# Substitutions in a minibinder against a bacterial HIT domain-containing protein

The binder covered a surface formed largely by loops on its target, a bacterial HIT domain-containing protein. Exposed isoleucine, leucine and proline side chains lay there among acidic residues and backbone groups available for hydrogen bonding.

Target sequence: MVCKNRALGHFPVQFMKTLFQKILDGEIPSKIVYKDDVCAAINDINPQAPVHVLLFPVKPIARISEASAEDAQILSHLMLTAPKIAEQCGLKDGFRIVINNGLLAGETVPHLHIHILGGRQLHWPPC

Starting design, 83 residues: QYVSRSELREFLREIEREIRRVDRELARAYRSGGSADEYMRLYNRSYSLRLIYQGLIRQYYEDGELTSADLDRFKAYFRRALQ

Backbone model:
């Protein structure tokens, strides 16, 4: 970020909005398929299954390993919302939830999100 | 007031070129094992560009045409994504 002036404080730190914050703020066009006060969901632009939804909190928690006790209600809400979204998408016969933490696990957006995958036979082992 | 097919096509091609450029950089960063921050930044730029591309096409299908104001808005999205 361009450095902050005196009115903005003493740190010339760039705070970049995450991809999901930009989507929530209308700075990047995306169809939001679920929204409440705590979380939102979009279809993944690069789907890996016939249904591939990204569910994420409004609060920009960077990743699951950085969540704290203060985030417990948000995390609970995300887990309970995921099956509701799966039902909306017609995934009666099964779905998979994936959370990627860190580069080696495939984390790409540093904003906690749950992948909801379904609409076909999903393979095992998961990797 | 409405955007010609030629103008729309030219802008779509511009977005496509940027996607290809970013995806090549992303592929190199993945293979080289470079910094996680750089990889994530490139990934998010590629993703943003794809959202803009898809959004532009979706707006065209829903409205059947695009106004100059619509195109200007998408060009602003595009410029922001390259920053």
């Amino acid at each position: 970020m361009v450095c902050k002036n005196r009115a903005l404080g003493h740190f010339p730190v760039q705070f970049m909005k995450t991809l999901f914050q930009k989507i929530l703020d209308g700075e990047i066009p995306s169809k939001i398929v679920y929204k409440d006060d705590v979380c939102a969901a979009i279809n993944d632009i690069n789907p890996q299954a016939p249904v591939h939804v990204l569910l994420f909190p409004v609060k920009p928690i960077a990743r699951i390993s950085e969540a704290s006790a203060e985030d417990a209600q948000i995390l609970s809400h995300l887990m309970l919302t995921a099956p509701k979204i799966a039902e909306q998408c017609g995934l009666k016969d099964g779905f998979r939830i994936v959370i990627n933490n860190g580069l080696l696990a495939g984390e790409t957006v540093p904003h906690l999100h749950i992948h909801i995958l379904g609409g076909r036979q999903l393979h095992w082992p998961p990797c | 007031q409405y955007v010609s097919r030629s103008e729309l096509r030219e802008f779509l091609r511009e977005i496509e070129r940027e996607i290809r450029r970013v995806d090549r950089e992303l592929a190199r960063a993945y293979r080289s094992g470079g910094s996680a921050d750089e990889y994530m930044r490139l990934y998010n730029r590629s993703y943003s560009l794809r959202l803009i591309y898809q959004g532009l096409i979706r707006q065209y299908y829903e409205d059947g045409e695009l106004t100059s104001a619509d195109l200007d808005r998408f060009k602003a999205y595009f410029r922001r994504a390259l920053q």

All structures and binding outcomes here were predicted in silico, not measured. Each variant was made from the best design so far, the incumbent, and compared with it. Residues belong to the binder unless marked as the target's.

## 1. Leu82Ala

With Leu82Ala, the binder was expected to bind far less tightly. Leu82, in helix 3, had no stable contact with the target, yet the variant could not be placed reliably. The contacts did not explain the loss, though leucine may have supported the binder's fold.

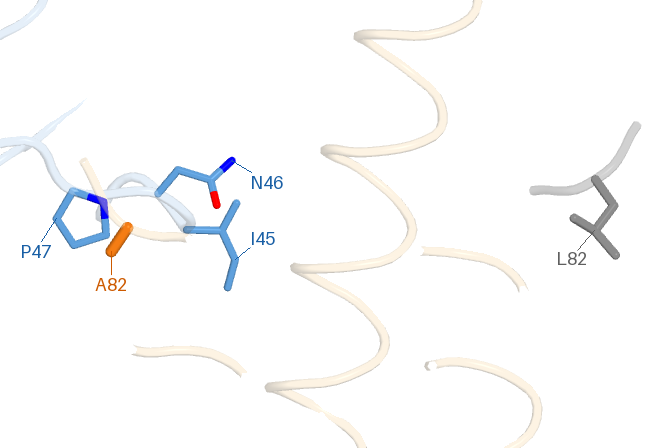
Leu82Ala overlaid on the earlier pose, with the old side chain gray, the new one orange, and target Ile45, Asn46 and Pro47 blue. The close-ups each come from a single predicted structure, whose polar contacts are dashed; the text follows the consensus of the predictions, so the two can differ.

## 2. Gln59Glu

The predicted effect of Gln59Glu, judged against the incumbent, was a reduction in binding. Gln59, in helix 2, made no persistent target contact, and adding a negative charge there left the binding mode uncertain. No direct interaction accounted for this.

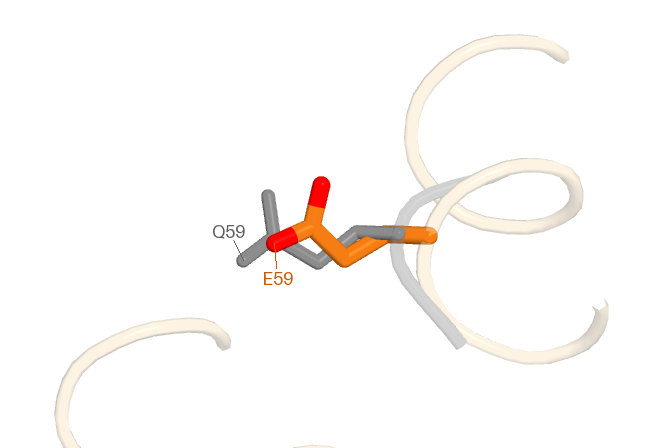
Gln59Glu, with no target residue near enough to draw.

## 3. Met40Ser, Asn44Gln and Leu56Ala

According to the structural model, Met40Ser, Asn44Gln and Leu56Ala together greatly decreased binding. Along helix 2, Met40 had rested against target Glu107, Thr108 and Pro110, Asn44 had hydrogen-bonded to the target Thr108 backbone, and Leu56 had no regular partner. No reliable complex emerged. Lost methionine packing was a plausible cause, but the substitutions were not separated.

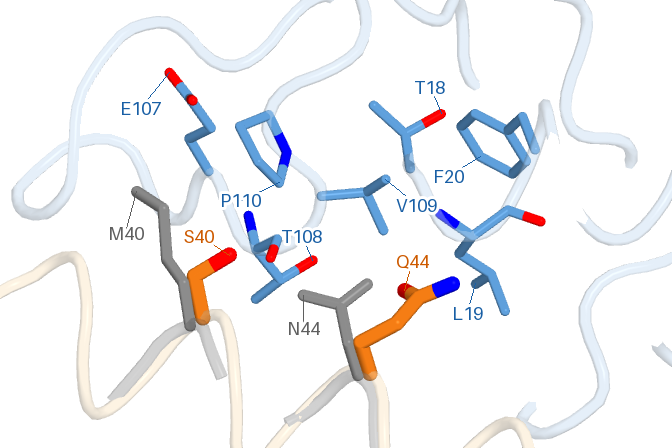
Met40Ser and Asn44Gln overlaid on the earlier pose, near target Leu19, Glu107, Thr108 and Pro110.

## 4. Met40Tyr

The Met40Tyr variant was predicted to bind far more strongly than the incumbent. Tyrosine kept methionine's contacts with target Glu107, Thr108 and Pro110, reached target Leu103, and added a hydrogen bond to target Glu107. A broad ring with a polar tip probably suited this loop, which offered both nonpolar surface and a carboxylate. The variant became the incumbent.

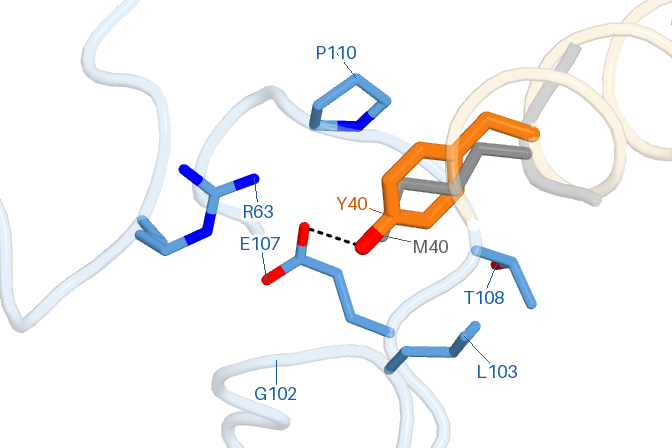
Met40Tyr beside target Leu103, Glu107, Thr108 and Pro110.

## 5. Tyr43Thr, Tyr47Asp and Ile52Phe

Tyr43Thr, Tyr47Asp and Ile52Phe were assessed together. Verdict: a large predicted loss. In helix 2, Tyr43 had lain against target Thr108, and Ile52 against target Pro29. Tyr47 had covered target Leu19, Asp44 and Ile45, hydrogen-bonding to the aspartate and to the isoleucine's backbone. The variant had no dependable placement. Replacing a ring with a carboxylate near target Asp44 may have cost packing and added repulsion, although any of the three could have contributed.

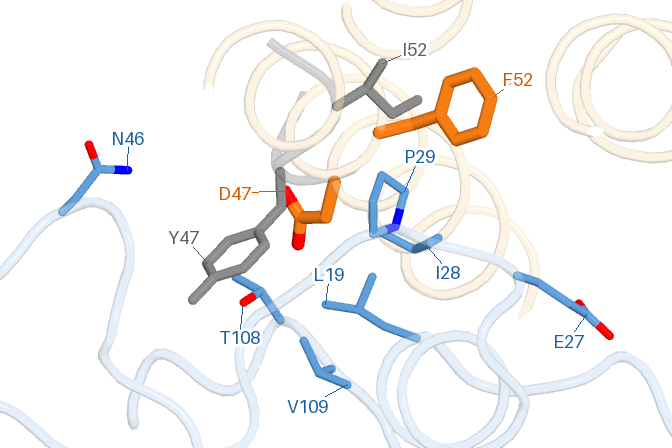
Tyr47Asp and Ile52Phe with target Leu19, Ile28, Pro29 and Thr108.

## 6. Tyr40Ser

With Tyr40Ser, binding was expected to be much weaker. The substitution removed the ring that had spanned target Leu103, Glu107, Thr108 and Pro110, and the model no longer settled on a bound arrangement. Serine was presumably too short to replace either that packing or the hydrogen bond to target Glu107.

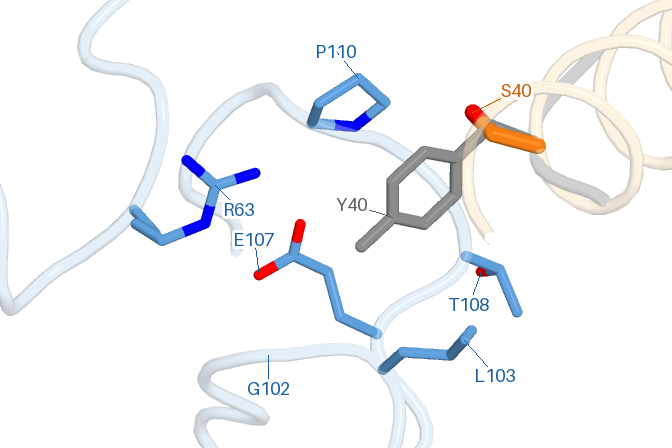
Tyr40Ser overlaid on the earlier pose, near target Leu103, Glu107, Thr108 and Pro110.

## 7. Tyr39Phe

The computed effect of Tyr39Phe was a large reduction in binding. Tyr39, in helix 2, had leaned on target Leu103; phenylalanine kept that contact and also touched target Thr108. The hydroxyl appeared to matter, but it had made no identified hydrogen bond to the target, so the contacts left the result unexplained.

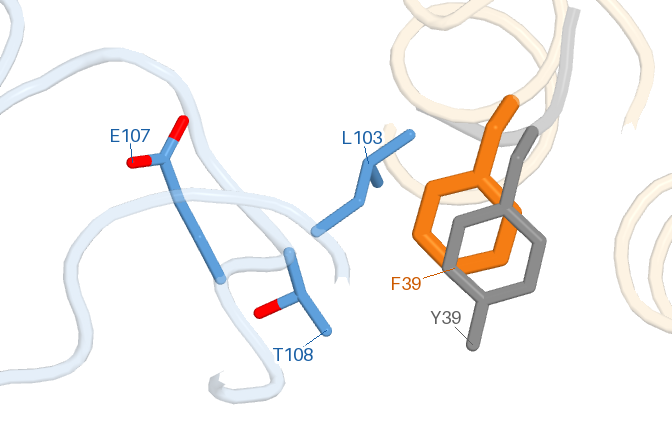
Tyr39Phe beside target Leu103, Glu107 and Thr108.

## 8. Tyr47Phe, Arg50Gln and Ile52Leu

In the model, Tyr47Phe, Arg50Gln and Ile52Leu sharply decreased binding. They removed the hydroxyl bonded to target Asp44 and Ile45, shortened a helix 2 side chain lying against target Ile45, and moved the branch point of the residue facing target Pro29. With the resulting complex uncertain, the loss could not be assigned to one substitution.

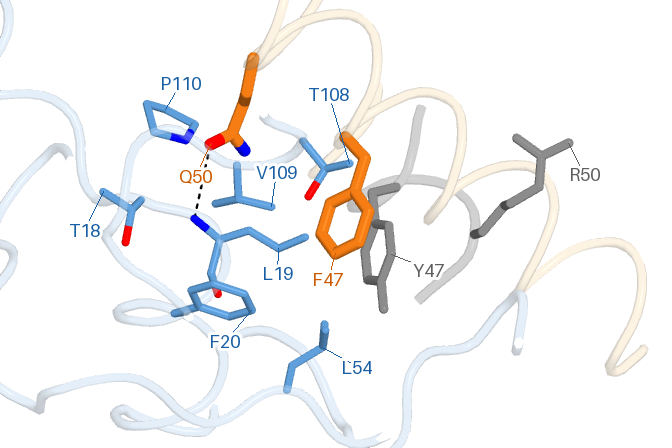
Tyr47Phe and Arg50Gln with target Leu19, Leu54, Thr108 and Val109.

## 9. Asn44Gln, Ser48Ala and Arg58Asp

The variant carrying Asn44Gln, Ser48Ala and Arg58Asp was predicted to bind much more strongly than the incumbent. All three lay in helix 2. Whereas Asn44 had bonded to the target Thr108 backbone, the longer Gln44 bonded to the target Leu19 backbone and nestled against target Leu19 and Val109. Ser48 had only grazed target Leu19 and Ile28, while Ala48 sat against the latter. Position 58 had no lasting contact before or after, and Tyr43 gained one with target Val109.

Glutamine's reach and alanine's nonpolar methyl may both have suited this hydrophobic patch, but neither was tested alone. All three substitutions were carried forward alongside Tyr40.

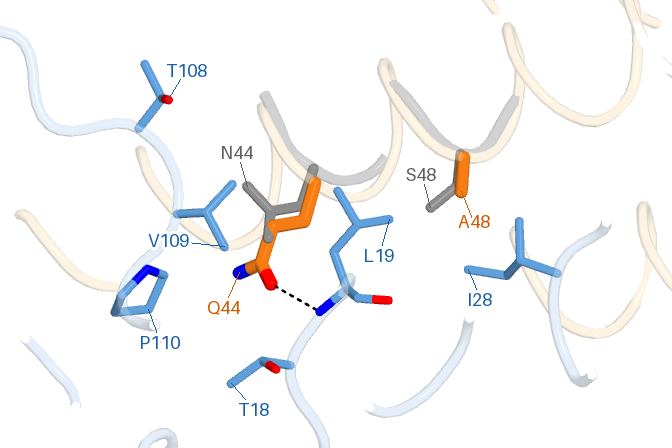
Asn44Gln and Ser48Ala near target Leu19, Ile28, Thr108 and Val109.

## 10. Gln44Leu

Gln44Leu was assessed. Verdict: a predicted loss. Leucine stayed against target Leu19 and reached target Lys22, but gave up the backbone hydrogen bond and the contact with target Val109. Ala36 and Tyr40 picked up contacts with target Leu103, which evidently did not compensate. The position seemed to favor an amide able to reach the target Leu19 backbone over a purely hydrophobic group.

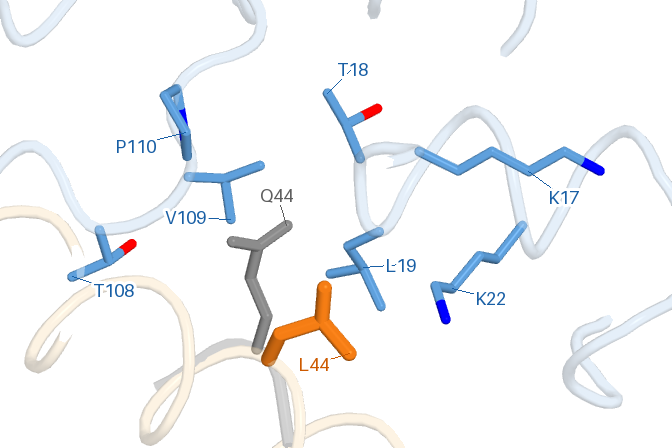
Gln44Leu beside target Leu19, Lys22 and Val109.

## 11. Ala36Tyr, Asp37Ala and Ile52Phe

With Ala36Tyr, Asp37Ala and Ile52Phe, the binder was expected to bind far less tightly. Early in helix 2, Ala36 had just brushed target Leu103, whereas Tyr36 met target Leu104; position 37 remained without a stable partner. Phe52 covered target Ile28 as well as Pro29, and Leu51 gained target Leu19 and Ile42.

However, Tyr40 lost both its packing and its hydrogen bond with target Glu107, and Tyr43 lost target Val109. The added bulk may have shifted the helix, trading useful contacts for poorer ones.

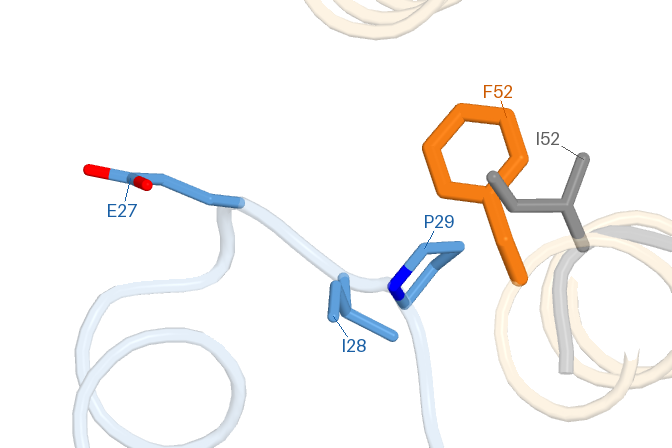
Ile52Phe beside target Glu27, Ile28 and Pro29.

## 12. Tyr43Glu

Judged against the incumbent, the modelled effect of Tyr43Glu was a reduction in binding. Tyrosine had covered target Thr108 and Val109, while glutamate retained only the threonine. A charged, flexible side chain was probably a poorer cover for the valine than a ring. New contacts from Tyr40 to target Leu103 and from Gln44 to target Pro110 did not make up the difference.

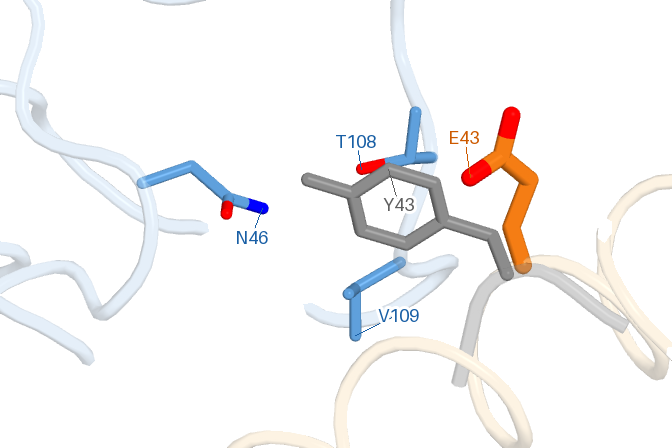
Tyr43Glu near target Asn46, Thr108 and Val109.

## 13. Tyr47Phe

According to the structural model, Tyr47Phe left binding about the same. Phenylalanine lost the hydrogen bonds to target Asp44 and Ile45, but remained against both residues and target Leu19, and also reached target Ile42 and Leu54. Extra hydrophobic burial may have balanced the lost bonds. This suggested that hydroxyl removal alone did not explain variant 8, although the background differed. The incumbent, with Tyr47, was retained.

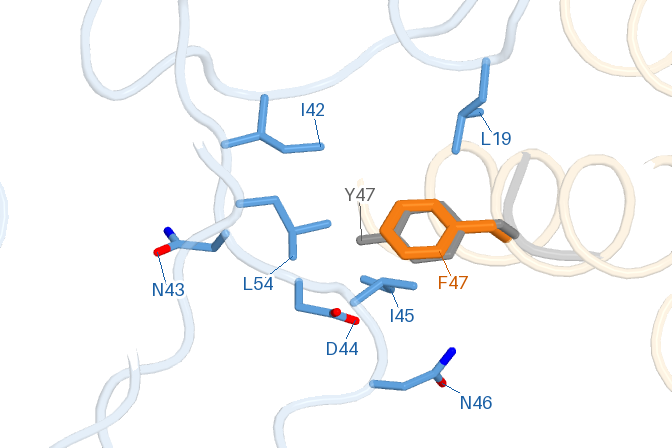
Tyr47Phe among target Leu19, Ile42, Asp44, Ile45 and Leu54.

## 14. Asp23Ser, Ala36Tyr and Ile52Phe

The variant with Asp23Ser, Ala36Tyr and Ile52Phe was predicted to bind far less strongly than the incumbent. Position 23, in helix 1, had no consistent target contact in either form. Tyr36 rested on target Leu103 and Phe52 on target Ile28 and Pro29, while Leu51 gained target Leu19 and Leu56 gained target Pro29.

Meanwhile, Tyr39 lost target Leu103, and Tyr40 again parted from target Glu107. The resemblance to variant 11 pointed to the shared pair of aromatic substitutions, without distinguishing between them.

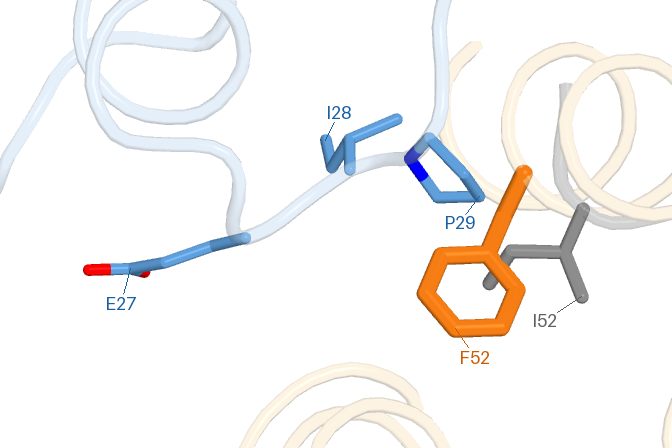
Ile52Phe with target Glu27, Ile28 and Pro29.

## 15. Ala36Tyr, Tyr40Ser and Gln54Glu

Ala36Tyr, Tyr40Ser and Gln54Glu were assessed together. Verdict: a predicted loss. Tyr36 took over much of Tyr40's role, contacting target Leu103, Glu107 and Pro110 and hydrogen-bonding to the glutamate. Ser40 bonded to the target Thr108 backbone, position 54 in helix 2 stayed against target Ile45, and Tyr39 lost target Leu103. The new ring may have partly filled the vacated space, which would fit a milder loss than in variant 6, though the incumbents differed.

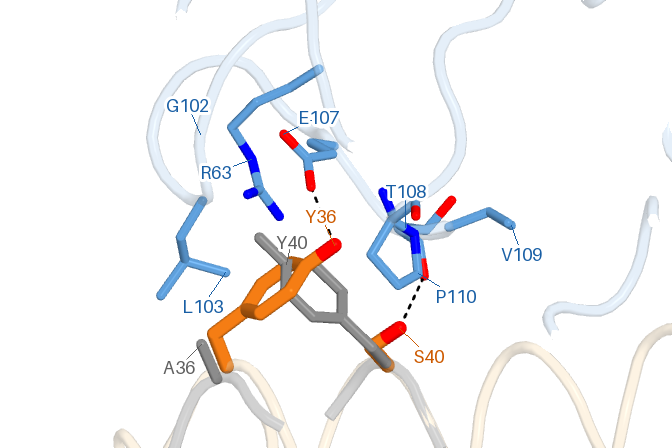
Tyr40Ser and Ala36Tyr near target Leu103, Glu107, Thr108 and Pro110.

## 16. Tyr2Met, Tyr39Phe and Leu82Ala

With Tyr2Met, Tyr39Phe and Leu82Ala, much weaker binding was expected. Neither loop position 2 nor position 82 engaged the target consistently, and Phe39 kept the incumbent's contacts with target Leu103 and Thr108. In helix 3, however, Phe74 lost target Pro29, and Tyr77 lost target Glu27 and Ile28. Shortening Leu82 may have unsettled that helix, but both Leu82Ala and Tyr39Phe had fared poorly alone.

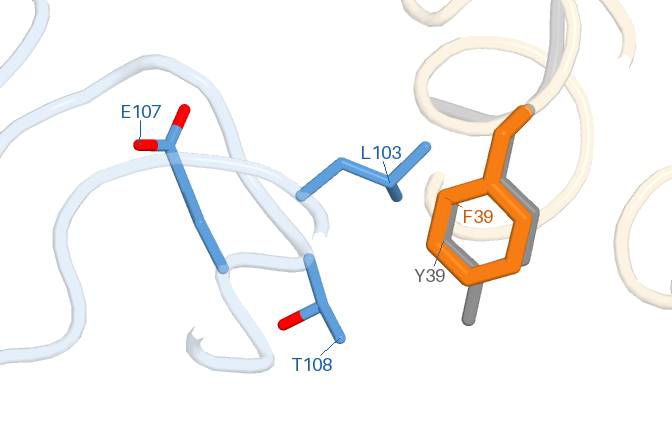
Tyr39Phe with target Leu103, Glu107 and Thr108.

## The final design

Variant 9 was the best overall and was predicted to bind far more strongly than the starting design. It carried Met40Tyr, Asn44Gln, Ser48Ala and Arg58Asp.

Final sequence: QYVSRSELREFLREIEREIRRVDRELARAYRSGGSADEYYRLYQRSYALRLIYQGLIDQYYEDGELTSADLDRFKAYFRRALQ

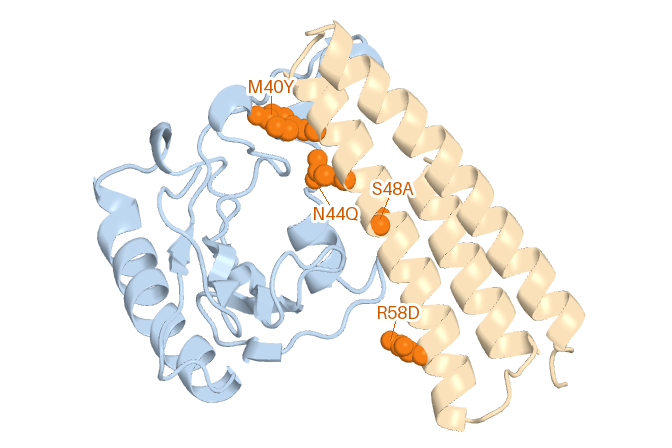
The final complex, with the target pale blue, the binder pale orange, and side chains that differ from the start as orange spheres.

## What this target wants from a binder

The predictions favored an interface carried by helix 2, with tyrosines at 39, 40 and 43 over the target surface from Leu103 to Pro110. Tyr40 had the clearest support, combining broad packing with a hydrogen bond to target Glu107. Position 44 favored glutamine, bonded to the target Leu19 backbone, over leucine, while position 47 accepted either tyrosine or phenylalanine.

In the best model, aliphatic residues at 48, 51 and 52 covered the patch around target Ile28 and Pro29, supported by Phe74 and Tyr77, while Arg50 and Gln54 lay against target Ile45. Ala48 and Asp58 were favored only as part of a set with Gln44.

The predictions argued against serine at 40, phenylalanine at 39, glutamate at 43, and bulky rings at 36 and 52 together. They also favored keeping Leu82 and Gln59, even though neither made stable contact with the target.